# Editing a minibinder against a DUF4326 domain-containing protein

The target, a DUF4326 domain-containing protein from a Chthoniobacterales bacterium: MAKPKRIKRSRARGWKLPENAIYVGRPSVWGNPYVAGSQLMNGETLSAEKAVELYEQHLRDNFSERDIGHCLRGKDLACWCELDEPCHADVLLRIANSPPR

The starting design, a 92-residue minibinder: QKYEIKPEGPNVKYDEEALVELAELMEEIIESLEYTDEKEKRFEEIKERLEAAGSSLNVDSDEIEALIDAKDSKGIFWINLGGNPVYIRRVN

In silico complex, binder last:
Amino acid sequence: MAKPKRIKRSRARGWKLPENAIYVGRPSVWGNPYVAGSQLMNGETLSAEKAVELYEQHLRDNFSERDIGHCLRGKDLACWCELDEPCHADVLLRIANSPPR
Amino acid sequence: QKYEIKPEGPNVKYDEEALVELAELMEEIIESLEYTDEKEKRFEEIKERLEAAGSSLNVDSDEIEALIDAKDSKGIFWINLGGNPVYIRRVN
């Protein structure tokens, strides 16, 4: 059985998301509201790595692991990030497909 | 009234009516599974209103269209206005 994976959504005309996949980018409920390159109130510029760290805490603050698993377990997750870059979808994949507690 | 809007930081400036219209549009897209030229025009007008009020909406038309593939939002959306995370939730 294939392991769920990240998919990079394409802007190309005619591209379609595979049927066993869910879009998890902004502005959807699973999107990362922390934008790399943006400036926080304290003047700090947000790195991609830090945006994912903040996302993990955001996710744990707003959703139970059970709800994440119920919605996303077994699904490929699509966003705009390059597959070789840090992405909030990696956090979702890990949590959604972890053994239940 | 229909949506709870919660910016993460204090003093985030935004056009509340424009955000309500955005949430309504996003729900329409998810329910209909369609992103028509008319809906794109509505999105661009909403984005212009937010920017006129001093907020840079960190979502583009392609990202809005991708909501067709989000499955079920549960009436919850996460956006970014000028670097500030903003939570929007339907209150029923």
């Amino acid at each position: 059985m294939a392991k769920p994976k990240r998919i990079k959504r394409s802007r190309a005309r005619g591209w379609k998301l595979p049927e066993n996949a869910i879009y998890v980018g902004r502005p959807s409920v699973w999107g990362n509201p922390y934008v790399a390159g943006s400036q926080l109130m304290n003047g700090e510029t947000l790195s991609a790595e830090k945006a994912v760290e903040l996302y993990e805490q955001h996710l744990r603050d707003n959703f139970s692991e059970r709800d994440i698993g119920h919605c996303l377990r077994g699904k490929d997750l699509a966003c705009w990030c390059e597959l070789d870059e840090p992405c909030h979808a990696d956090v979702l994949l890990r949590i959604a497909n972890s053994p239940p507690r | 009234q229909k949506y709870e809007i919660k910016p993460e930081g204090p003093n985030v400036k935004y056009d509340e009516e424009a955000l309500v219209e955005l949430a309504e549009l996003m729900e329409e897209i998810i329910e209909s599974l369609e992103y028509t030229d008319e809906k794109e025009k509505r999105f661009e007008e909403i984005k212009e209103r937010l920017e006129a009020a001093g907020s840079s909406l960190n979502v583009d038309s392609d990202e809005i269209e991708a909501l067709i593939d989000a499955k079920d939002s549960k009436g919850i959306f996460w956006i970014n206005l000028g670097g500030n995370p903003v939570y929007i939730r339907r209150v029923n």

The site lay mostly on the target's loops. At one side, target R9 and R11 formed salt bridges with binder D69 and D62 in helix 3, and R11 also paired with binder D60. The same helix rested against target Y23, P27, S28 and W80. Farther along, the binder's second strand covered target V29, P33, V35 and H58.

All structures and outcomes here were computed rather than measured, with each edit's effect inferred from a predicted model of the complex. Every design was built on the running best and compared with it, and edits always refer to binder residues.

## Design 1: E16→K + E63→D

E16→K + E63→D ranked higher than the start and became the running best. Position 16, in helix 1, had no steady target contact with either residue. In helix 3, E63 had packed against target W80, whereas the shorter D63 hydrogen-bonded to it. A better-placed carboxylate may explain the gain, which came despite the loss of binder E8's hydrogen bond to target Y34, but neither edit was tried alone.

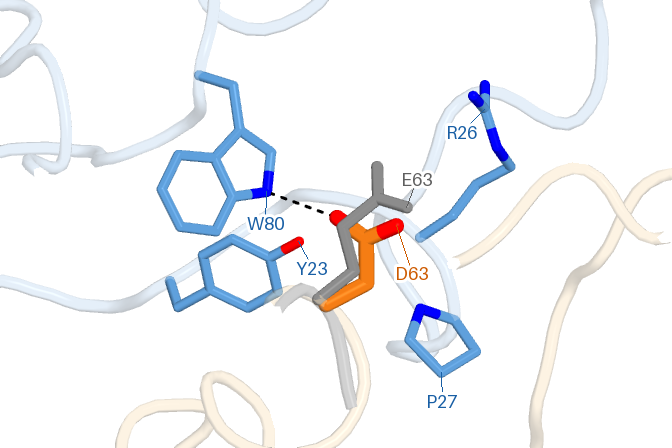
E63→D among target Y23, R26, P27 and W80, with the old side chain gray, the new one orange and target residues blue. In every panel, a dashed line is a polar contact in that particular model; the text counts only contacts that most of the models share.

## Design 2: A70→R

A70→R ranked far lower. The loop alanine had only grazed target I22, Y23 and S28, and arginine found no steady contact. A lightly touching residue does not always have room to grow, and this one probably sat in a gap too shallow for a long side chain.

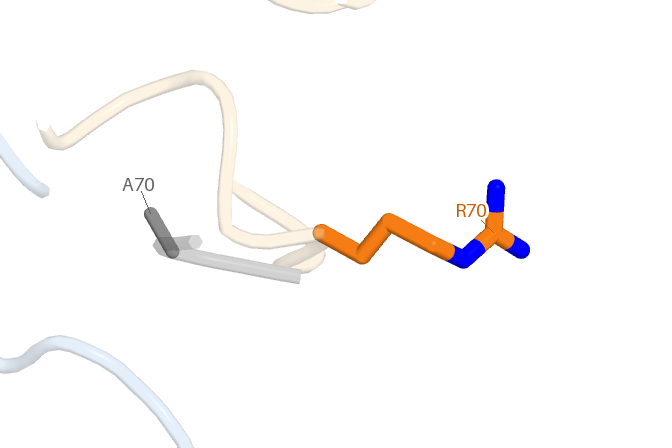
A70→R, with the earlier binder superimposed on the new pose.

## Design 3: L67→V + A70→S

With L67→V + A70→S, the design ranked lower. V67 in helix 3 packed on target P27 and S28 as leucine had, and S70 brushed the same three residues as alanine. The unchanged contacts do not explain the drop. Valine's shorter reach and weaker preference for helices are possible causes, as is serine's added polarity.

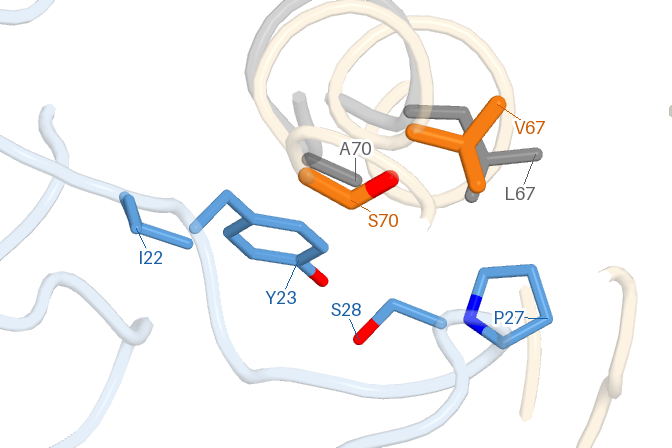
L67→V + A70→S beside target I22, Y23, P27 and S28.

## Design 4: D63→E + A70→R

D63→E + A70→R ranked much lower than the running best. E63 went back to packing on target W80 without a hydrogen bond. R70 now lay against target Y23 and S28, but binder N58 and D69 lost backbone hydrogen bonds to target R26 and Y23, and binder V59 left target P27. Since A70→R had caused a large drop alone, it could account for this one.

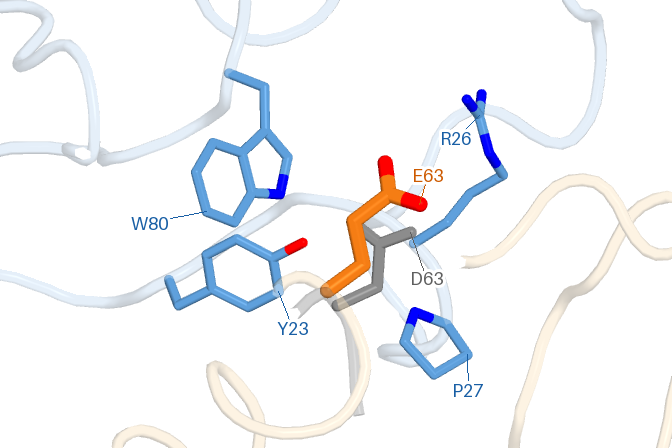
D63→E with target Y23, R26, P27 and W80.

## Design 5: P85→N

P85→N left the ranking about level and was not kept. Proline in strand 3 had packed on target P33 and Y34, while asparagine reached only P33. Binder W78 also lost its contact with P33, and binder N80 lost its hold on P33 and V35, so this edge of the interface appeared to tolerate some loosening.

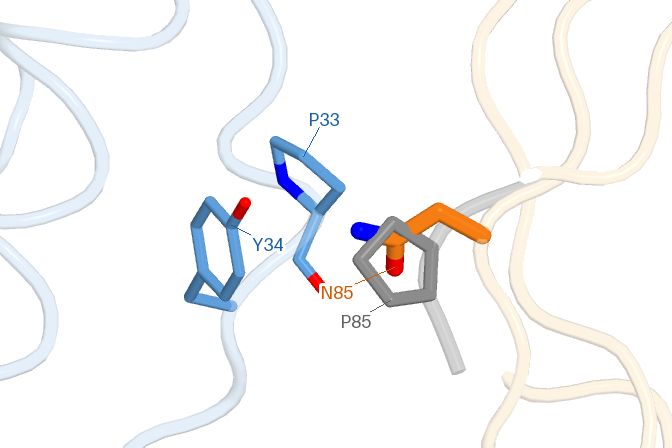
P85→N next to target P33 and Y34.

## Design 6: S73→Q

The design carrying S73→Q ranked about the same. The longer glutamine turned a glancing loop contact with target V29 into proper packing. A polar side chain at the rim may gain little from touching a valine, and S73 stayed.

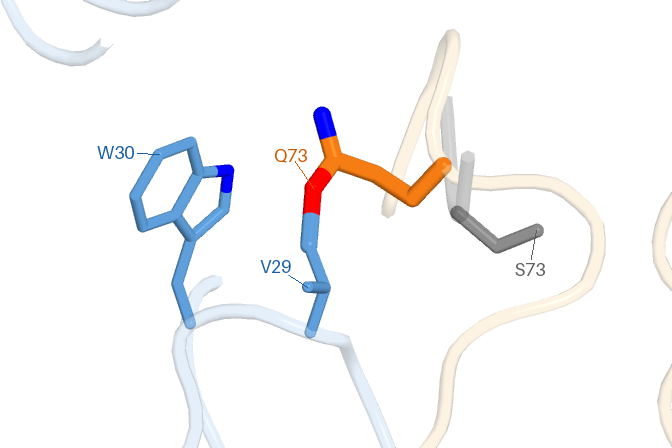
S73→Q near target V29 and W30.

## Design 7: V59→I + L67→K

V59→I + L67→K fell far lower in the ranking. In its loop, I59 packed on target R26 and P27 just as valine had. K67 kept contact with P27 and hydrogen-bonded to its backbone, but gave up leucine's packing on S28. Binder K71 also left target I22, and binder W78 lost its backbone hydrogen bond to P27. Placing a charge in leucine's packed position is the likelier cause, though the edits came together.

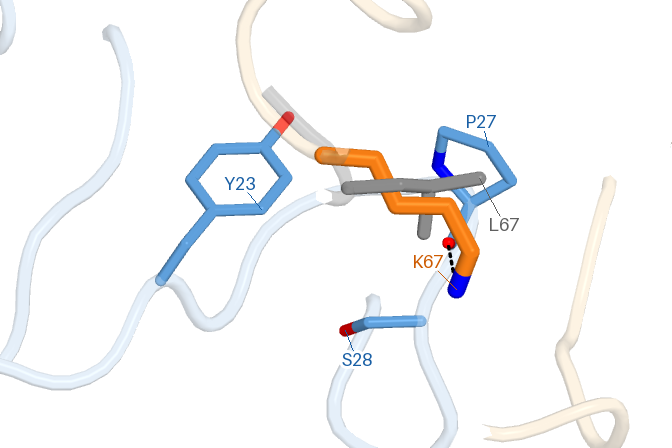
L67→K against target Y23, P27 and S28.

## Design 8: M26→R

M26→R ranked higher and was carried forward as the running best. Methionine in helix 1 had simply packed on target P27, whereas arginine hydrogen-bonded to that proline's backbone. A long hydrogen-bond donor suits the free carbonyl groups of a loop.

The neighbourhood shifted too. Binder D63 gained a hydrogen bond to target Y23, binder D72 gained one to the backbone of target V29, and binder E8 regained target Y34. These gains seem to have outweighed binder W78's loss of its backbone bond to P27 and its packing on V29.

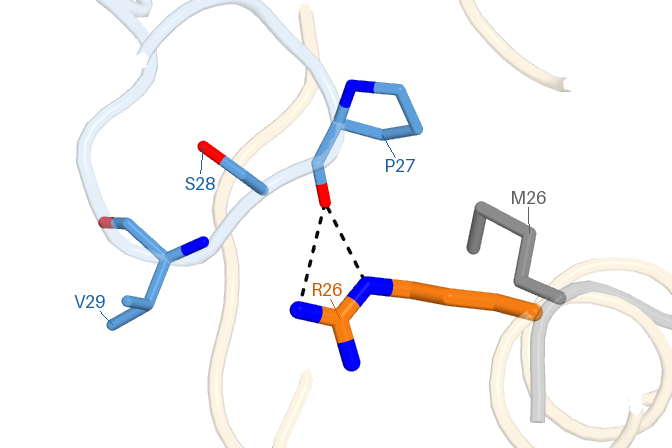
M26→R alongside target P27, S28 and V29.

## Design 9: E65→Q + A70→E

E65→Q + A70→E ranked far lower, and the model could not place the binder with confidence. E65 in helix 3 had only skimmed target R9, and A70 had skimmed I22, Y23 and S28. Crowding at position 70 would fit the arginine results, although removing a negative charge near R9 may also have mattered.

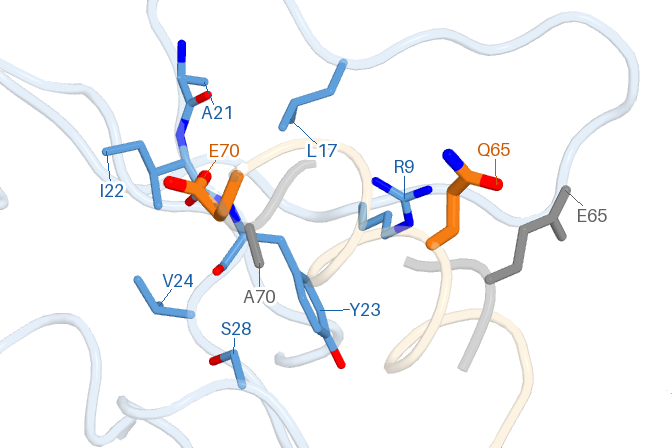
E65→Q + A70→E overlaid on the earlier design's pose, with target residues including R9, I22, Y23 and S28.

## Design 10: N80→I

On its own, N80→I ranked much lower. The strand 2 asparagine had hydrogen-bonded to the backbone of target P33 and packed on V35. Isoleucine, which has no polar side-chain group, only packed on P33. Binder E8, N58 and D63 also lost contacts with target Y34, V35 and Y23, respectively. Design 5 had shed N80's contacts at no clear cost, so the wider disturbance may have mattered more than the missing bond.

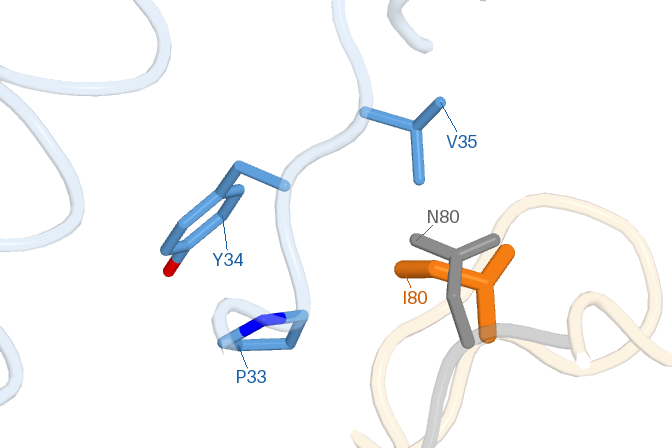
N80→I facing target P33, Y34 and V35.

## Design 11: K74→E

K74→E made no clear difference to the ranking and was set aside. Both residues packed on target V29 from their loop, suggesting that charge mattered little here. The design also tolerated losing binder E8's bond to target Y34 and binder I76's packing on target V29 and F63.

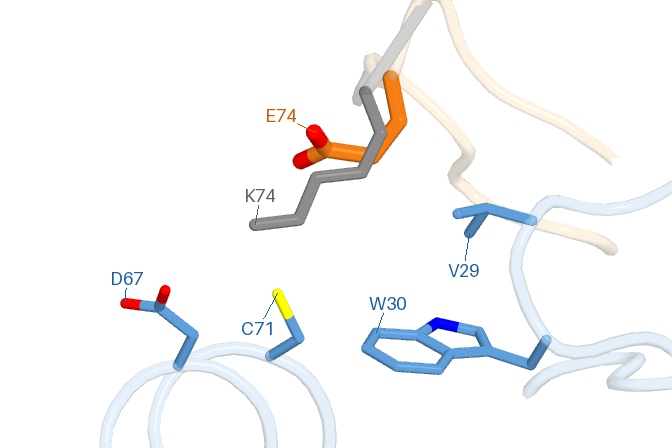
K74→E with target V29, W30, D67 and C71.

## Design 12: K74→F + W78→F

K74→F + W78→F ranked level with the running best, which was retained. F74 extended lysine's contact with target V29 to W30, F63 and C71. In strand 2, F78 packed on target P33, H58, N62 and F63, as tryptophan had. The extra hydrophobic contact brought no net gain, though a benefit from one edit could have masked a cost from the other.

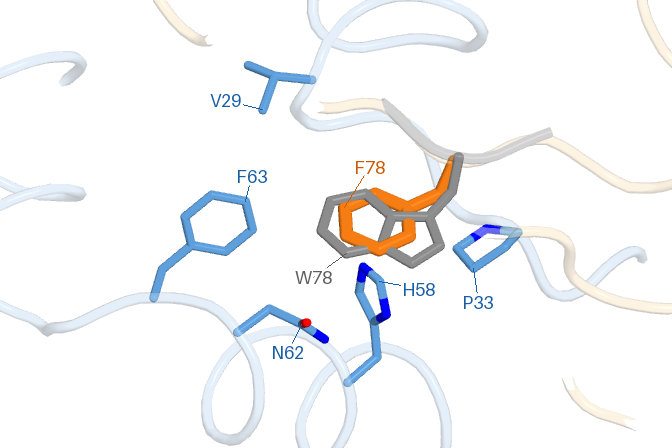
W78→F amid target V29, P33, H58, N62 and F63.

## Design 13: L67→R

L67→R ranked far lower and left no reliable pose. Leucine's packing on target P27 and S28 evidently could not be handed to a long, charged side chain. Together with the valine and lysine designs, this suggested that both size and nonpolar character counted at position 67.

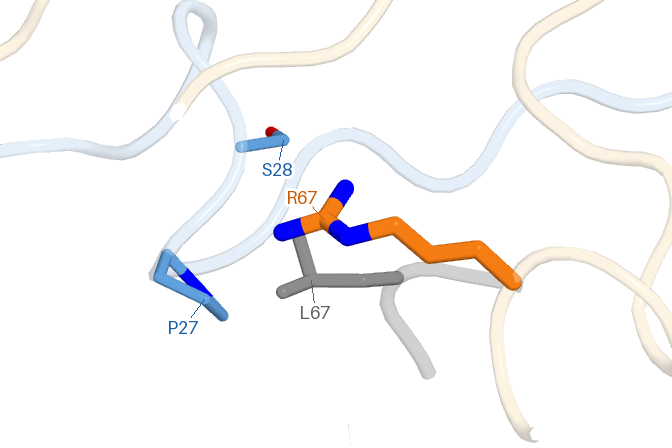
L67→R by target P27 and S28.

## Design 14: R26→Q + D60→S

A much lower rank followed R26→Q + D60→S. Q26 packed on target P27 without arginine's hydrogen bond, and S60 lost the loop's salt bridge to target R11, making no steady contact. Binder D63 lost target Y23 and binder D72 lost V29, while binder W78 recovered its earlier contacts with P27 and V29. This largely undid the rearrangement of Design 8, but the cost cannot be divided between the edits.

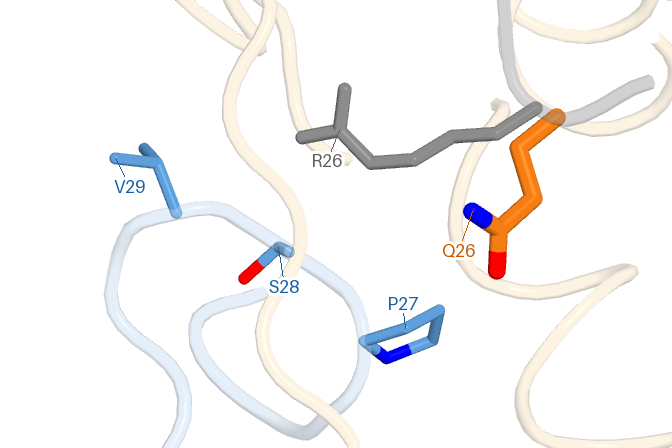
R26→Q near target P27, S28 and V29.

## Design 15: F77→Y + N80→Y

F77→Y + N80→Y ranked far below the running best. Y77 in strand 2 packed on target P27 as phenylalanine had. Y80 still hydrogen-bonded to the backbone of target P33, but packed on P33 and Y34 instead of V35. Binder V59 and D72 picked up contacts with target R26 and S28, while E8, N58 and D63 lost the same ones as in Design 10. Bulk at position 80 may have shifted the fit, though the new hydroxyl at 77 could also have contributed.

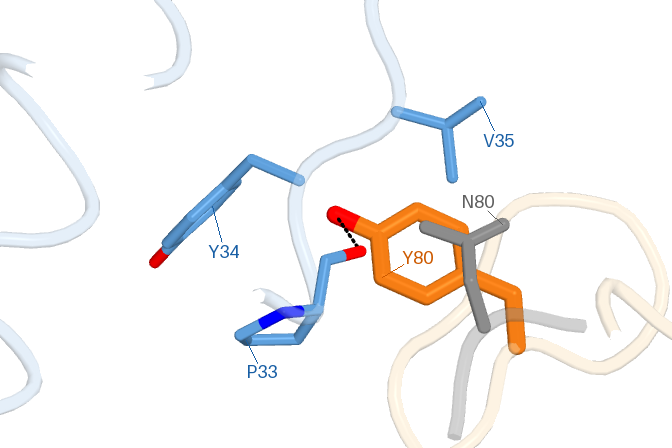
N80→Y beside target P33, Y34 and V35.

## Design 16: D63→Y

With D63→Y, the design ranked far lower and its placement became uncertain. Aspartate had hydrogen-bonded to both target Y23 and W80. A large aromatic ring probably could not fit where that compact carboxylate had bridged them.

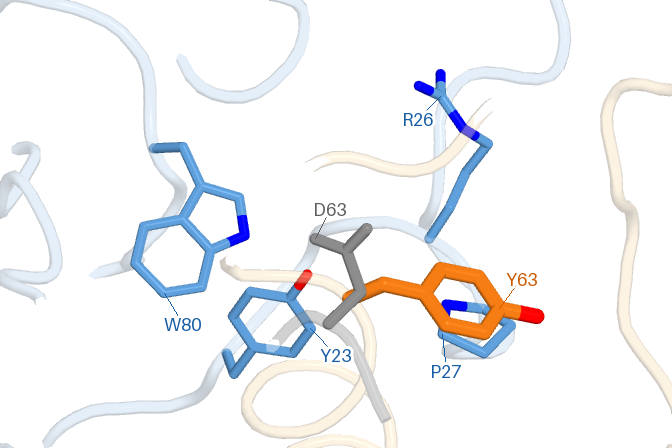
D63→Y superimposed on the earlier design's pose, with target Y23, R26, P27 and W80.

## Design 17: D63→P

D63→P ranked much lower, with no dependable model of the complex. Proline's side chain cannot hydrogen-bond to target Y23 or W80, and its ring may have distorted helix 3. Removing bulk was therefore not the answer, and the position seemed to need a short hydrogen-bond acceptor.

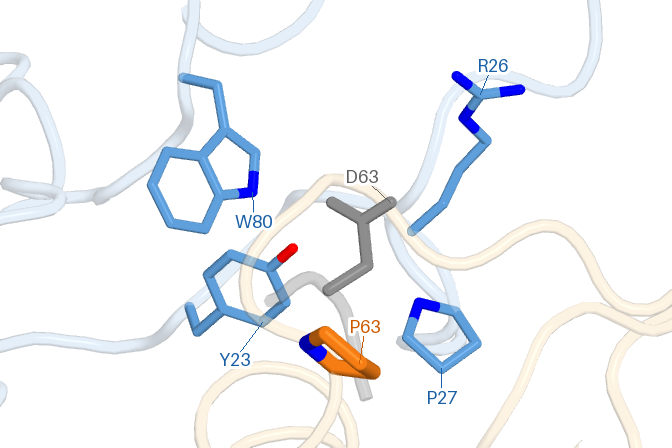
D63→P among target Y23, R26, P27 and W80.

## Design 18: E8→D + N80→R

E8→D + N80→R ranked lower. The shorter D8 lost the loop's hydrogen bond to target Y34 and had no steady contact. R80 kept the bond to target P33's backbone but not the packing on V35. Binder N58 traded V35 for packing on target R26, and binder D60 and D63 lost their links to target R11 and Y23. Design 11 had tolerated losing the E8 bond, which points tentatively to position 80.

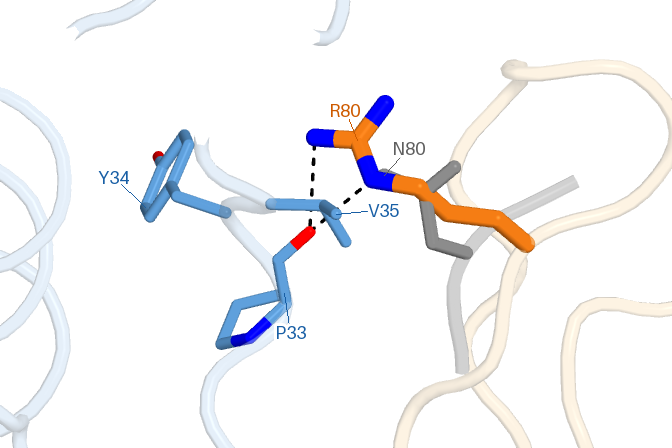
N80→R with target P33, Y34 and V35.

## Design 19: I64→V

I64→V ranked about the same and was not adopted. Isoleucine in helix 3 had packed on target P27, which the smaller valine only grazed. Binder D63 also lost its bond to target Y23, so neither contact appeared essential by itself.

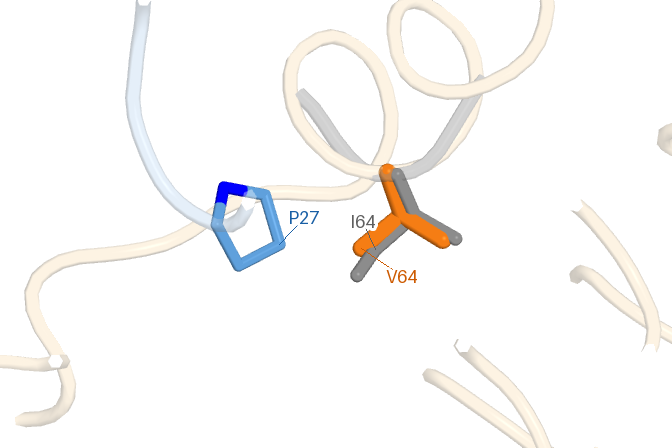
I64→V next to target P27.

## The final design

The best design overall was Design 8, carrying E16→K + M26→R + E63→D. It ranked far higher than the start, and its interface was predicted with confidence.

Its sequence: QKYEIKPEGPNVKYDKEALVELAELREEIIESLEYTDEKEKRFEEIKERLEAAGSSLNVDSDDIEALIDAKDSKGIFWINLGGNPVYIRRVN

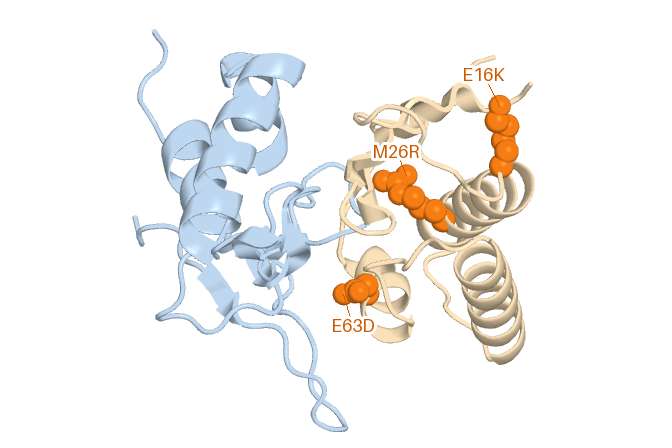
The final complex, with the target pale blue, the binder pale orange and side chains that differ from the start shown as orange spheres.

## What the predictions favor against this target

The predictions favored a closely fitted helix 3 and polar groups that reach the target's loop backbone. At binder position 63 they favored aspartate, hydrogen-bonded to target W80 and Y23. At position 26 they favored arginine, bonded to the backbone of target P27, the one gain traced to a single edit. Leucine at 67 covered target P27 and S28, and alanine at 70 suited the gap by I22, Y23 and S28. Asparagine at 80, beside target P33 and V35, outranked every design that replaced it.

Binder D60, D62 and D69 supplied negative charges for target R11 and R9, although none was tested alone. An aromatic residue at 78 covered target P33, H58, N62 and F63. Positions 64, 73, 74 and 85 accepted the changes tried without improving the ranking.

The edits to avoid, by these predictions, are long or charged side chains at 70, positive charges at 67, tyrosine or proline at 63, and bulkier or nonpolar residues at 80. Extra packing at the rim brought no predicted gain, so preserving the central fit looks more valuable than enlarging the contact area.